# Designing a minibinder for a pentatricopeptide repeat protein

The target is a pentatricopeptide repeat-containing protein from Pentapetalae.

Target sequence: MKADKIWKFSSFLCIMEHYANRGDIHNSEKMFHRMRQAGYVSRARPYQTLLQAYINAKAPAYGIRERMKADNIFPNKSFAGQLAQVDAFRKTAVSDLLD

Starting binder sequence: SLKEKIIKKLKKMIKNMIEFLIEVYLNEIKKNGKISPESKKAFEKLAIKLVKTQLKDFLKYVKEAEKEEKKKKKKKKKKN

Backbone model:
């Protein structure tokens, strides 16, 4: 990978992590989209950071598994734990709707 | 020249970093109307981390560019 691409990847990731740590899903997704357009989402870390945004916001991440599969990103043990946390919010959201 | 290449890279790095930080700051103001103490602390941490990352990459670039310039000068002397 060329130095300019690596340089931009870490910059994008720094900013995405800033938004994710604050539970800002909207800006985390915007940064993820910009990383995708630049070709940076073939690694697990952008998806892990995106999942952290949803976890911190206590919000479901609808369609996230399909997105990961399309990018050839497959969960390991740590990643699976993040997915389980997000799945729990999906159940809660359905329960609220059925109220 | 080598000097001009290094200066151009530094200017581009600084511009990109400032643009990202301005974007983040403006997004906070757009969302909340002002900067809370918690948001200020988070922004400061981001700014420090981004500067450290960019400087590390820049120093690596300078080191590599200087090595290539020495290589070219050594080849030129050997040829002469």
């Amino acid at each position: 990978m060329k130095a300019d691409k690596i340089w931009k990847f870490s910059s994008f990731l720094c900013i995405m992590e800033h938004y994710a740590n604050r539970g800002d899903i909207h800006n985390s997704e915007k940064m993820f989209h910009r990383m995708r357009q630049a070709g940076y989402v073939s690694r697990a870390r952008p998806y892990q950071t995106l999942l952290q945004a949803y976890i911190n916001a206590k919000a479901p991440a609808y369609g996230i598994r399909e997105r990961m599969k399309a990018d050839n990103i497959f969960p390991n043990k740590s990643f699976a734990g993040q997915l389980a946390q997000v799945d729990a919010f999906r159940k809660t959201a359905v329960s609220d709707l059925l109220d | 020249s080598l000097k001009e290449k290094i200066i151009k890279k530094l200017k581009k790095m600084i511009k990109n970093m400032i643009e990202f930080l301005i974007e983040v700051y403006l997004n906070e103001i757009k969302k909340n109307g002002k900067i809370s103490p918690e948001s200020k602390k988070a922004f400061e941490k981001l700014a420090i981390k981004l500067v450290k990352t960019q400087l590390k990459d820049f120093l690596k670039y300078v080191k590599e560019a200087e090595k290539e310039e020495k290589k070219k000068k050594k080849k030129k002397k050997k040829k002469n």

Every structure and outcome here is computed, with nothing measured in the laboratory.

## Around the target's Arg22 and central helical face

Q: The binder's Ser39, in helix 2, hydrogen-bonds to the target's Arg22. What does S39A do?

A: It comes out ahead in the prediction and becomes the parent sequence, the best so far and the basis for further substitutions. Ala39 only grazes Arg22, while the binder's Val24 gains packing against the target's His18. Alanine favors helices, which may outweigh the lost bond.

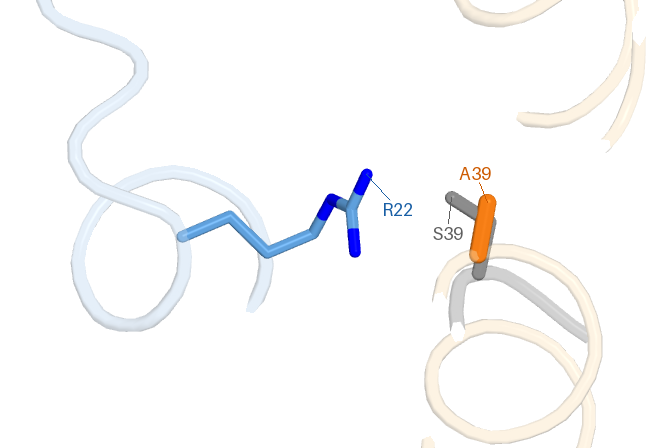
S39A beside the target's Arg22, with the old side chain gray, the new one orange and target residues blue. Throughout, dashed lines are the polar contacts of just the one model drawn; the discussion ignores those that don't recur across predictions.

Q: The binder's Glu23 (helix 1) forms a salt bridge with the target's Arg34. In helix 2, Glu38 grazes Arg22 and Leu46 packs against Cys14, Ile15 and His18. How do E23W, E38Y and L46Y fare together?

A: They are computed to be strongly unfavorable, and no reliable binding arrangement emerges. Three aromatic rings may crowd the interface while removing a charge pair, but their effects cannot be separated.

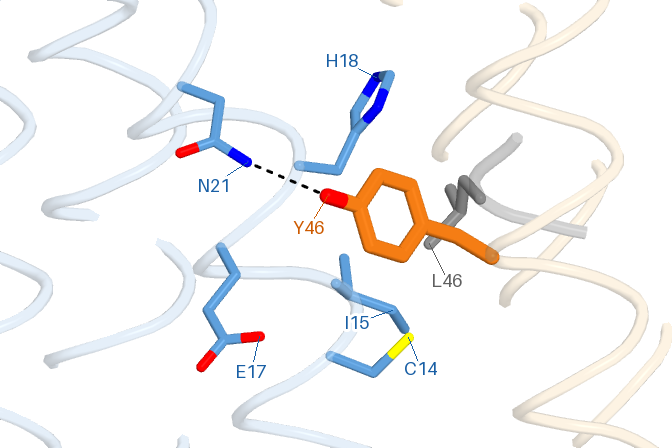
L46Y with the target's Cys14, Ile15, Glu17, His18 and Asn21.

Q: What about F20H, L46I and Q54P? The binder's Phe20 (helix 1) rests on the target's Ser11, Phe12 and Ile15, and Leu46 on Cys14, Ile15 and His18. Gln54 (helix 2) packs against Trp7 and hydrogen-bonds to its backbone and to Ser11.

A: This design falls far behind in the prediction and cannot be placed confidently. Proline may disrupt helix 2, and histidine may be too polar for the patch, though neither is tested alone.

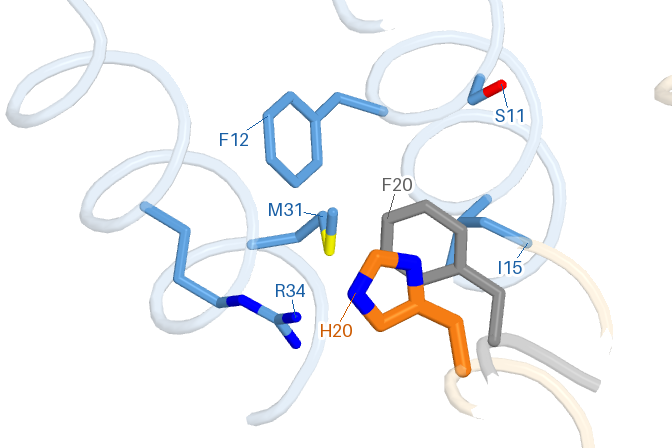
F20H, laid onto the parent's pose, with the target's Ser11, Phe12, Ile15, Met31 and Arg34.

Q: In helix 1, the binder's Lys31 lies against the target's Asp24 and forms a salt bridge with it. What follows from K31F?

A: The design is predicted to bind much more weakly. Phe31 merely brushes the target's His26. A neutral ring cannot pair with aspartate, so the lost salt bridge is the likely cause.

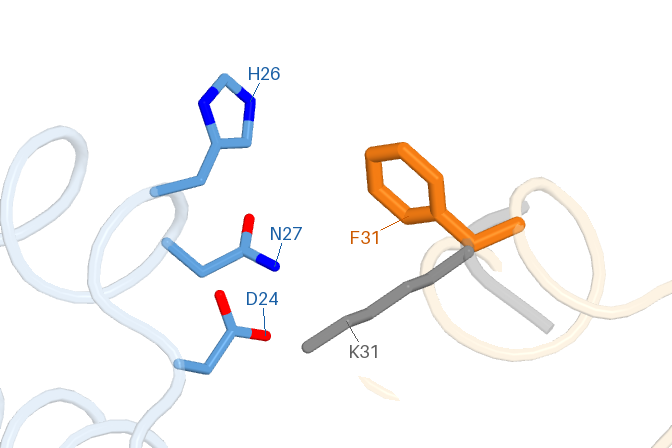
K31F near the target's Asp24, His26 and Asn27.

## The stretch from the target's Trp7 to Cys14

Q: Q54F replaces the binder glutamine that packs against the target's Trp7 and hydrogen-bonds to Ser11 and the Trp7 backbone. What is the effect?

A: It is predicted to stabilize the complex, and this design becomes the parent sequence. Phe54 packs on Trp7, as does the binder's Thr53 now. Covering the broad indole ring with nonpolar surface seems to repay the lost hydrogen bonds.

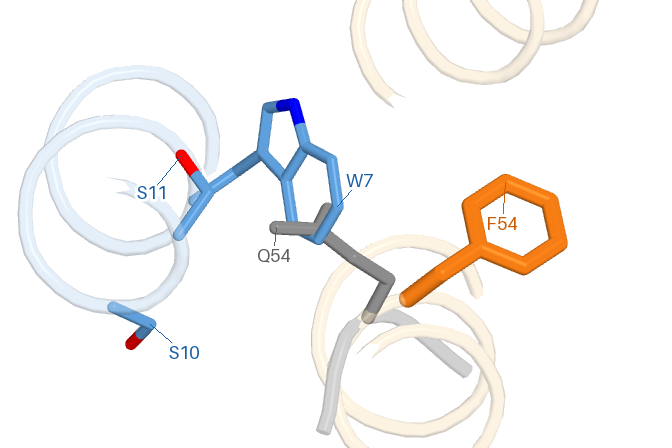
Q54F with the target's Trp7, Ser10 and Ser11.

Q: One turn away, the binder's Leu50 sits against the target's Ser11 and Cys14. How does L50W compare?

A: It is predicted to destabilize the complex severely, leaving no dependable docking. Leucine lies against small side chains on a target helix, where a large ring probably lacks room.

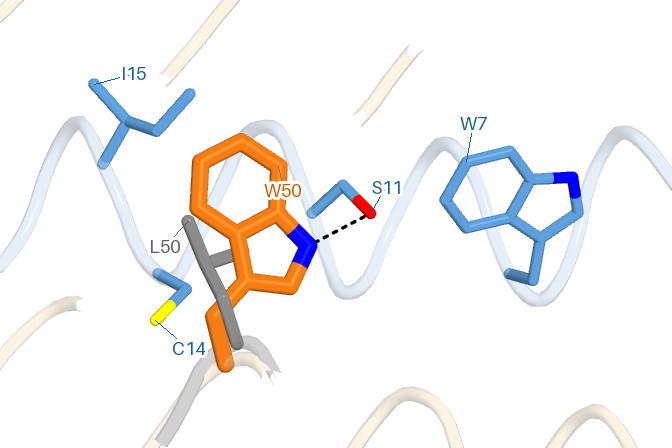
L50W with the target's Trp7, Ser11, Cys14 and Ile15.

## Around the target's Tyr19, Arg22 and Arg34

Q: The binder's Glu23 and Glu28, both in helix 1, pair with the target's Arg34 and Arg22 respectively. Ala42, in helix 2, lightly touches His18 and Arg22. What happens with E23K, E28S and A42H?

A: The combination comes out far behind in the prediction, and its position on the target is uncertain. Removing both acidic partners and putting lysine near an arginine could explain this, as could the added bulk at 42.

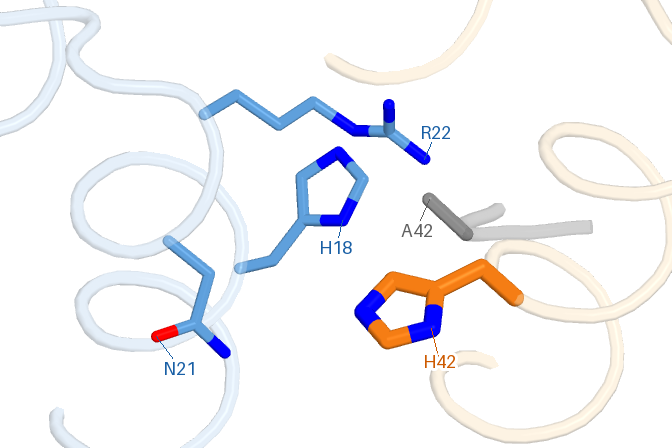
A42H with the target's His18, Asn21 and Arg22.

Q: The binder's Asn27, in helix 1, hydrogen-bonds to the target's Tyr19. What does N27D change?

A: The substitution is computed to be unfavorable and is not kept. Asp27 retains the bond. Farther away, the binder's Asn16 gains packing on the target's Trp7, while Thr53 and Phe54 lose theirs. The local contact does not explain the setback.

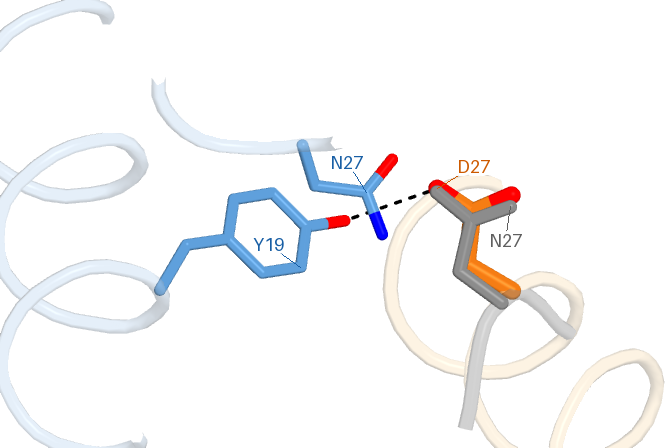
N27D on the binder, with the target's Tyr19 and Asn27.

## Helix 2 against the target's Trp7

Q: The binder's Glu38 grazes the target's Arg22, Leu50 contacts Ser11 and Cys14, and Phe54 lies on Trp7. How do E38Q, L50F and F54Y perform?

A: Together they are predicted to bind far more weakly. Gln38 still grazes Arg22, Phe50 also reaches Ile15, and Tyr54 adds a hydrogen bond to Ser11. However, the binder's Met17 and Thr53 lose Trp7, and Leu46 loses Ile15. A ring at 50 may push neighbors off the target, consistent with L50W, though the other substitutions could contribute.

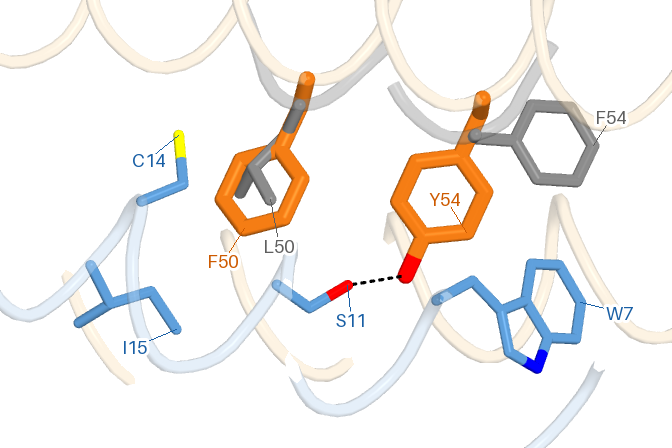
L50F and F54Y with the target's Trp7, Ser11, Cys14 and Ile15.

Q: Farther along helix 2, the binder's Asp57 packs against the target's Trp7. Does D57H make a difference?

A: The design comes out about level in the prediction, so the parent sequence stays. His57 touches both Ile6 and Trp7, but the binder's Met17 loses Trp7, and Lys49 and Leu50 lose Cys14. Gains and losses may cancel.

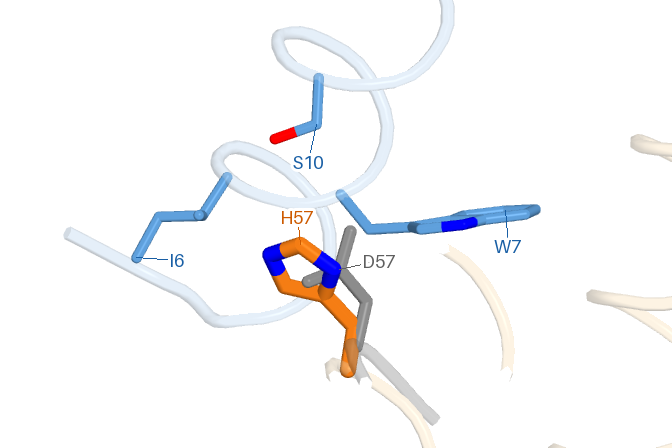
D57H with the target's Ile6, Trp7 and Ser10.

## Helix 1 from Glu23 to Glu28

Q: What if N27P replaces the binder asparagine that hydrogen-bonds to the target's Tyr19?

A: This is computed to be highly unfavorable, with no trustworthy bound structure. Proline cannot make that bond and lacks the backbone NH a helix needs, so it probably distorts helix 1.

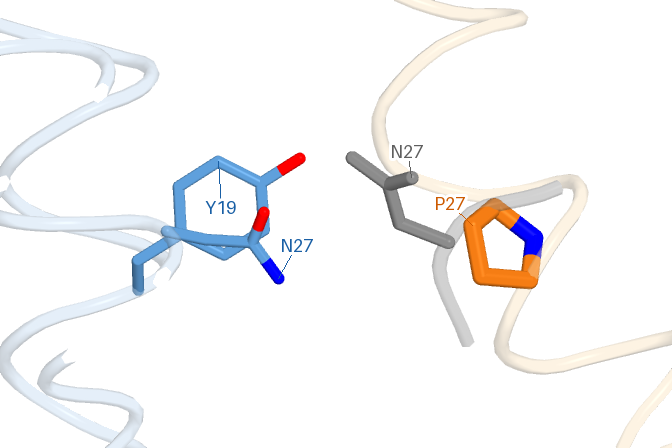
N27P, laid onto the parent's pose, with the target's Tyr19 and Asn27.

Q: E23S and E28R replace the binder's partners for the target's Arg34 and Arg22, while F43Y alters a helix 2 residue in slight contact with His18. What results?

A: The set is predicted to destabilize the complex greatly, and no clear pose is found. Both salt-bridging glutamates are gone, and Arg28 could repel Arg22. The tyrosine's share is unknown.

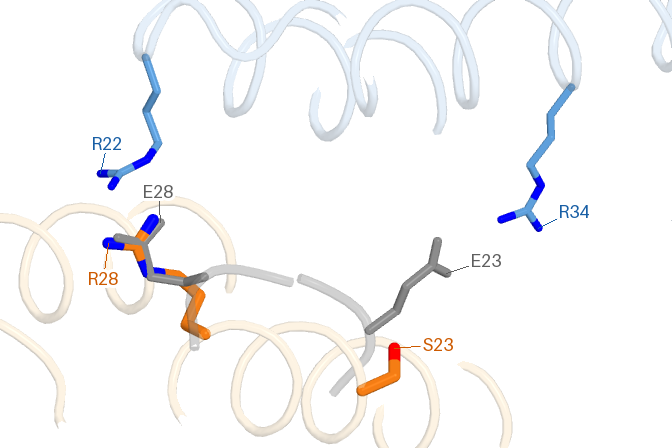
E28R and E23S with the target's Arg22 and Arg34.

Q: The binder's Val24 rests against the target's Tyr19. How does V24M fare?

A: It lands far behind in the prediction, without a convincing fit. Methionine is also hydrophobic, but longer, which suggests that this site needs a compact side chain.

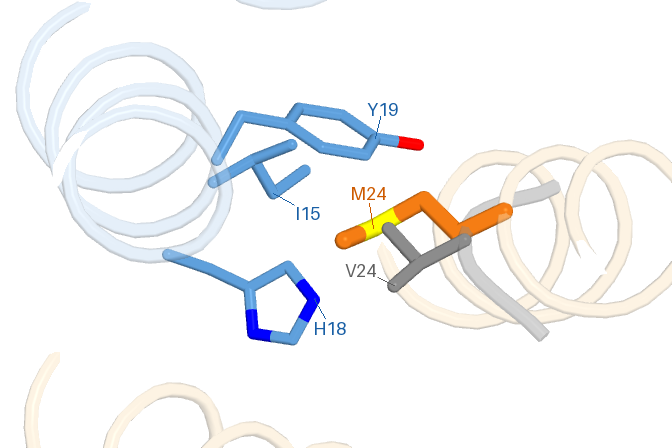
V24M with the target's Ile15, His18 and Tyr19.

Q: What does E28W do to the binder, whose Glu28 forms a salt bridge with the target's Arg22?

A: Predicted binding is much weaker, and the model cannot settle on a pose. Tryptophan can stack on arginine, but apparently cannot replace the charge pair here. Bulk may contribute, although the serine and arginine designs also lack this acid and fare badly.

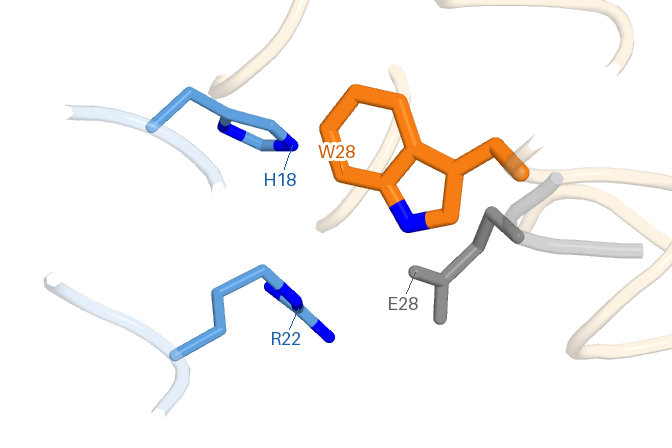
E28W with the target's His18 and Arg22.

## Helix 1 along the target's Asp4 to Ile15

Q: In helix 1, the binder's Lys9 pairs with the target's Asp4, Phe20 packs against Ser11, Phe12 and Ile15, and Asn27 bonds to Tyr19. What comes of K9Q, F20L and N27D?

A: This design is predicted to bind more tightly and becomes the parent sequence. Gln9 hydrogen-bonds to Asp4, and Leu20 keeps the same three partners. Asp27 now bonds to the target's Asn27, though it sits near the like-charged Asp24. The binder's Asn16 gains hydrogen bonds to Trp7 and Ser11, and Val24 packs on Ile15.

The smaller leucine may let the helix seat better, but no substitution can be credited individually. N27D alone comes out behind in the prediction, so it either depends on its companions or is outweighed by them.

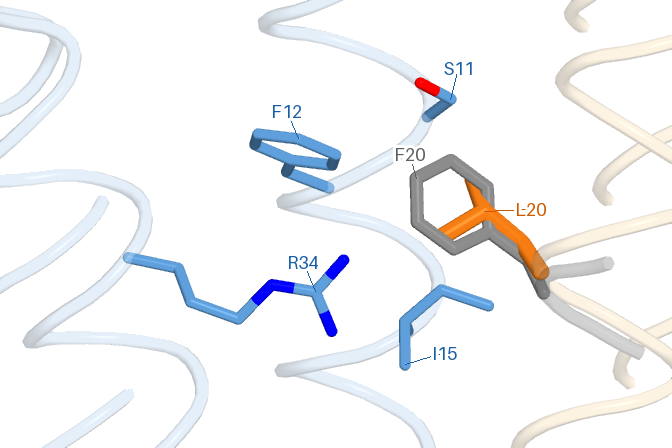
F20L with the target's Ser11, Phe12, Ile15 and Arg34.

Q: The binder's Met13, also in helix 1, packs against the target's Trp7. How does M13L compare?

A: It comes out behind in the prediction. Leu13 still touches Trp7, but the binder's Asn16 loses both hydrogen bonds and Leu20 loses Ser11. Unbranched, flexible methionine may fit around the ring in a way that keeps those neighbors close.

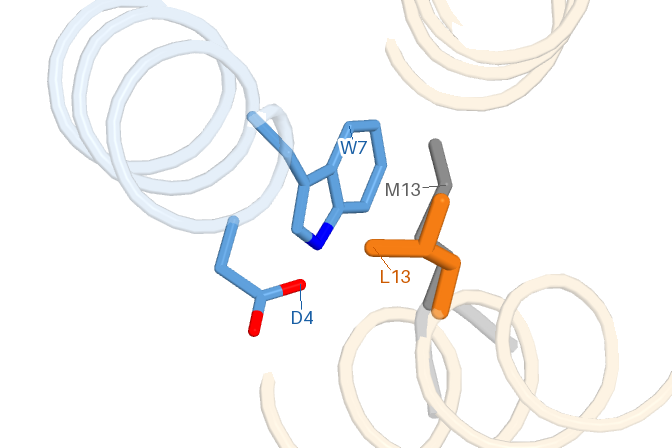
M13L with the target's Asp4 and Trp7.

Q: Along helix 1, the binder's Met17 touches the target's Trp7, Leu20 covers Ser11, Phe12 and Ile15, and Glu23 pairs with Arg34. What do M17F, L20T and E23L bring?

A: They are computed to be strongly unfavorable, and the binder shifts. Phe17 has no stable contact, Thr20 lies against Trp7 and Ile15, and Leu23 skims Tyr19. The binder's Lys12 moves from Asp4 to Ile6, Asp27 returns to Tyr19, Gln9 loses Asp4, and Met13 loses Trp7. Changing the packing and removing a salt bridge together probably unseats the helix.

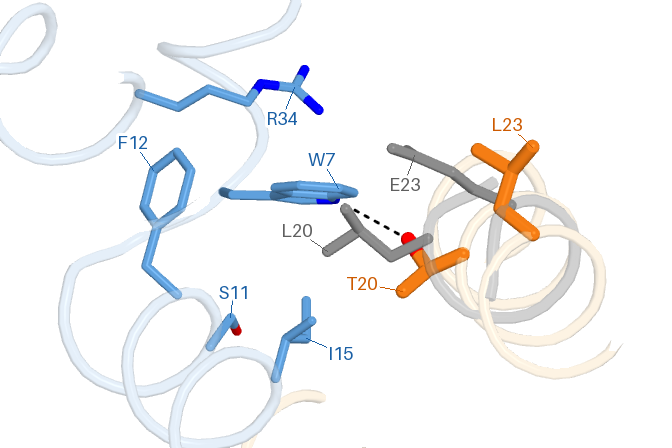
L20T and E23L with the target's Trp7, Ser11, Phe12, Ile15 and Arg34.

## What this target wants from a binder

The best design carries K9Q, F20L, N27D, S39A and Q54F. It comes out far ahead of the start in the prediction, with a confidently modelled interface.

Best binder sequence: SLKEKIIKQLKKMIKNMIELLIEVYLDEIKKNGKISPEAKKAFEKLAIKLVKTFLKDFLKYVKEAEKEEKKKKKKKKKKN

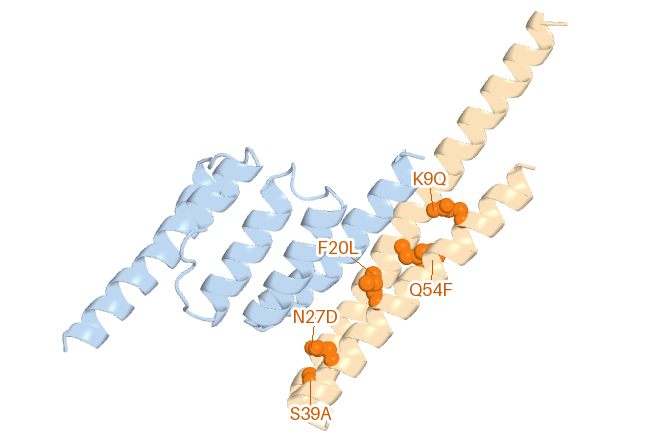
The whole complex, with the target pale blue, the binder pale orange and side chains that differ from the start as orange spheres.

The predictions favor surrounding the target's Trp7 with the binder's Met13, Met17, Leu50, Thr53 and Phe54, with flexible methionine preferred at 13 and phenylalanine over glutamine at 54. Polar Asn16 adds hydrogen bonds to Trp7 and Ser11. Across the target's Ser11 to Tyr19, they favor modest aliphatic side chains: Leu20, Val24, Leu46 and Leu50. Alanine suffices at 39.

Around this core, they favor complementary charges: the binder's Glu28 and Glu38 with the target's Arg22, Lys31 with Asp24, Glu23 with Arg34, Lys12 with Asp4, and Lys49 with Glu17. Single substitutions support this at 28 and 31, whereas Glu23 is only changed in combinations. Position 57 tolerates histidine, and the merit of aspartate at 27 remains uncertain.

The predictions argue against extra bulk at 24 and 50, proline within the binding helices, and trading salt bridges for aromatic rings.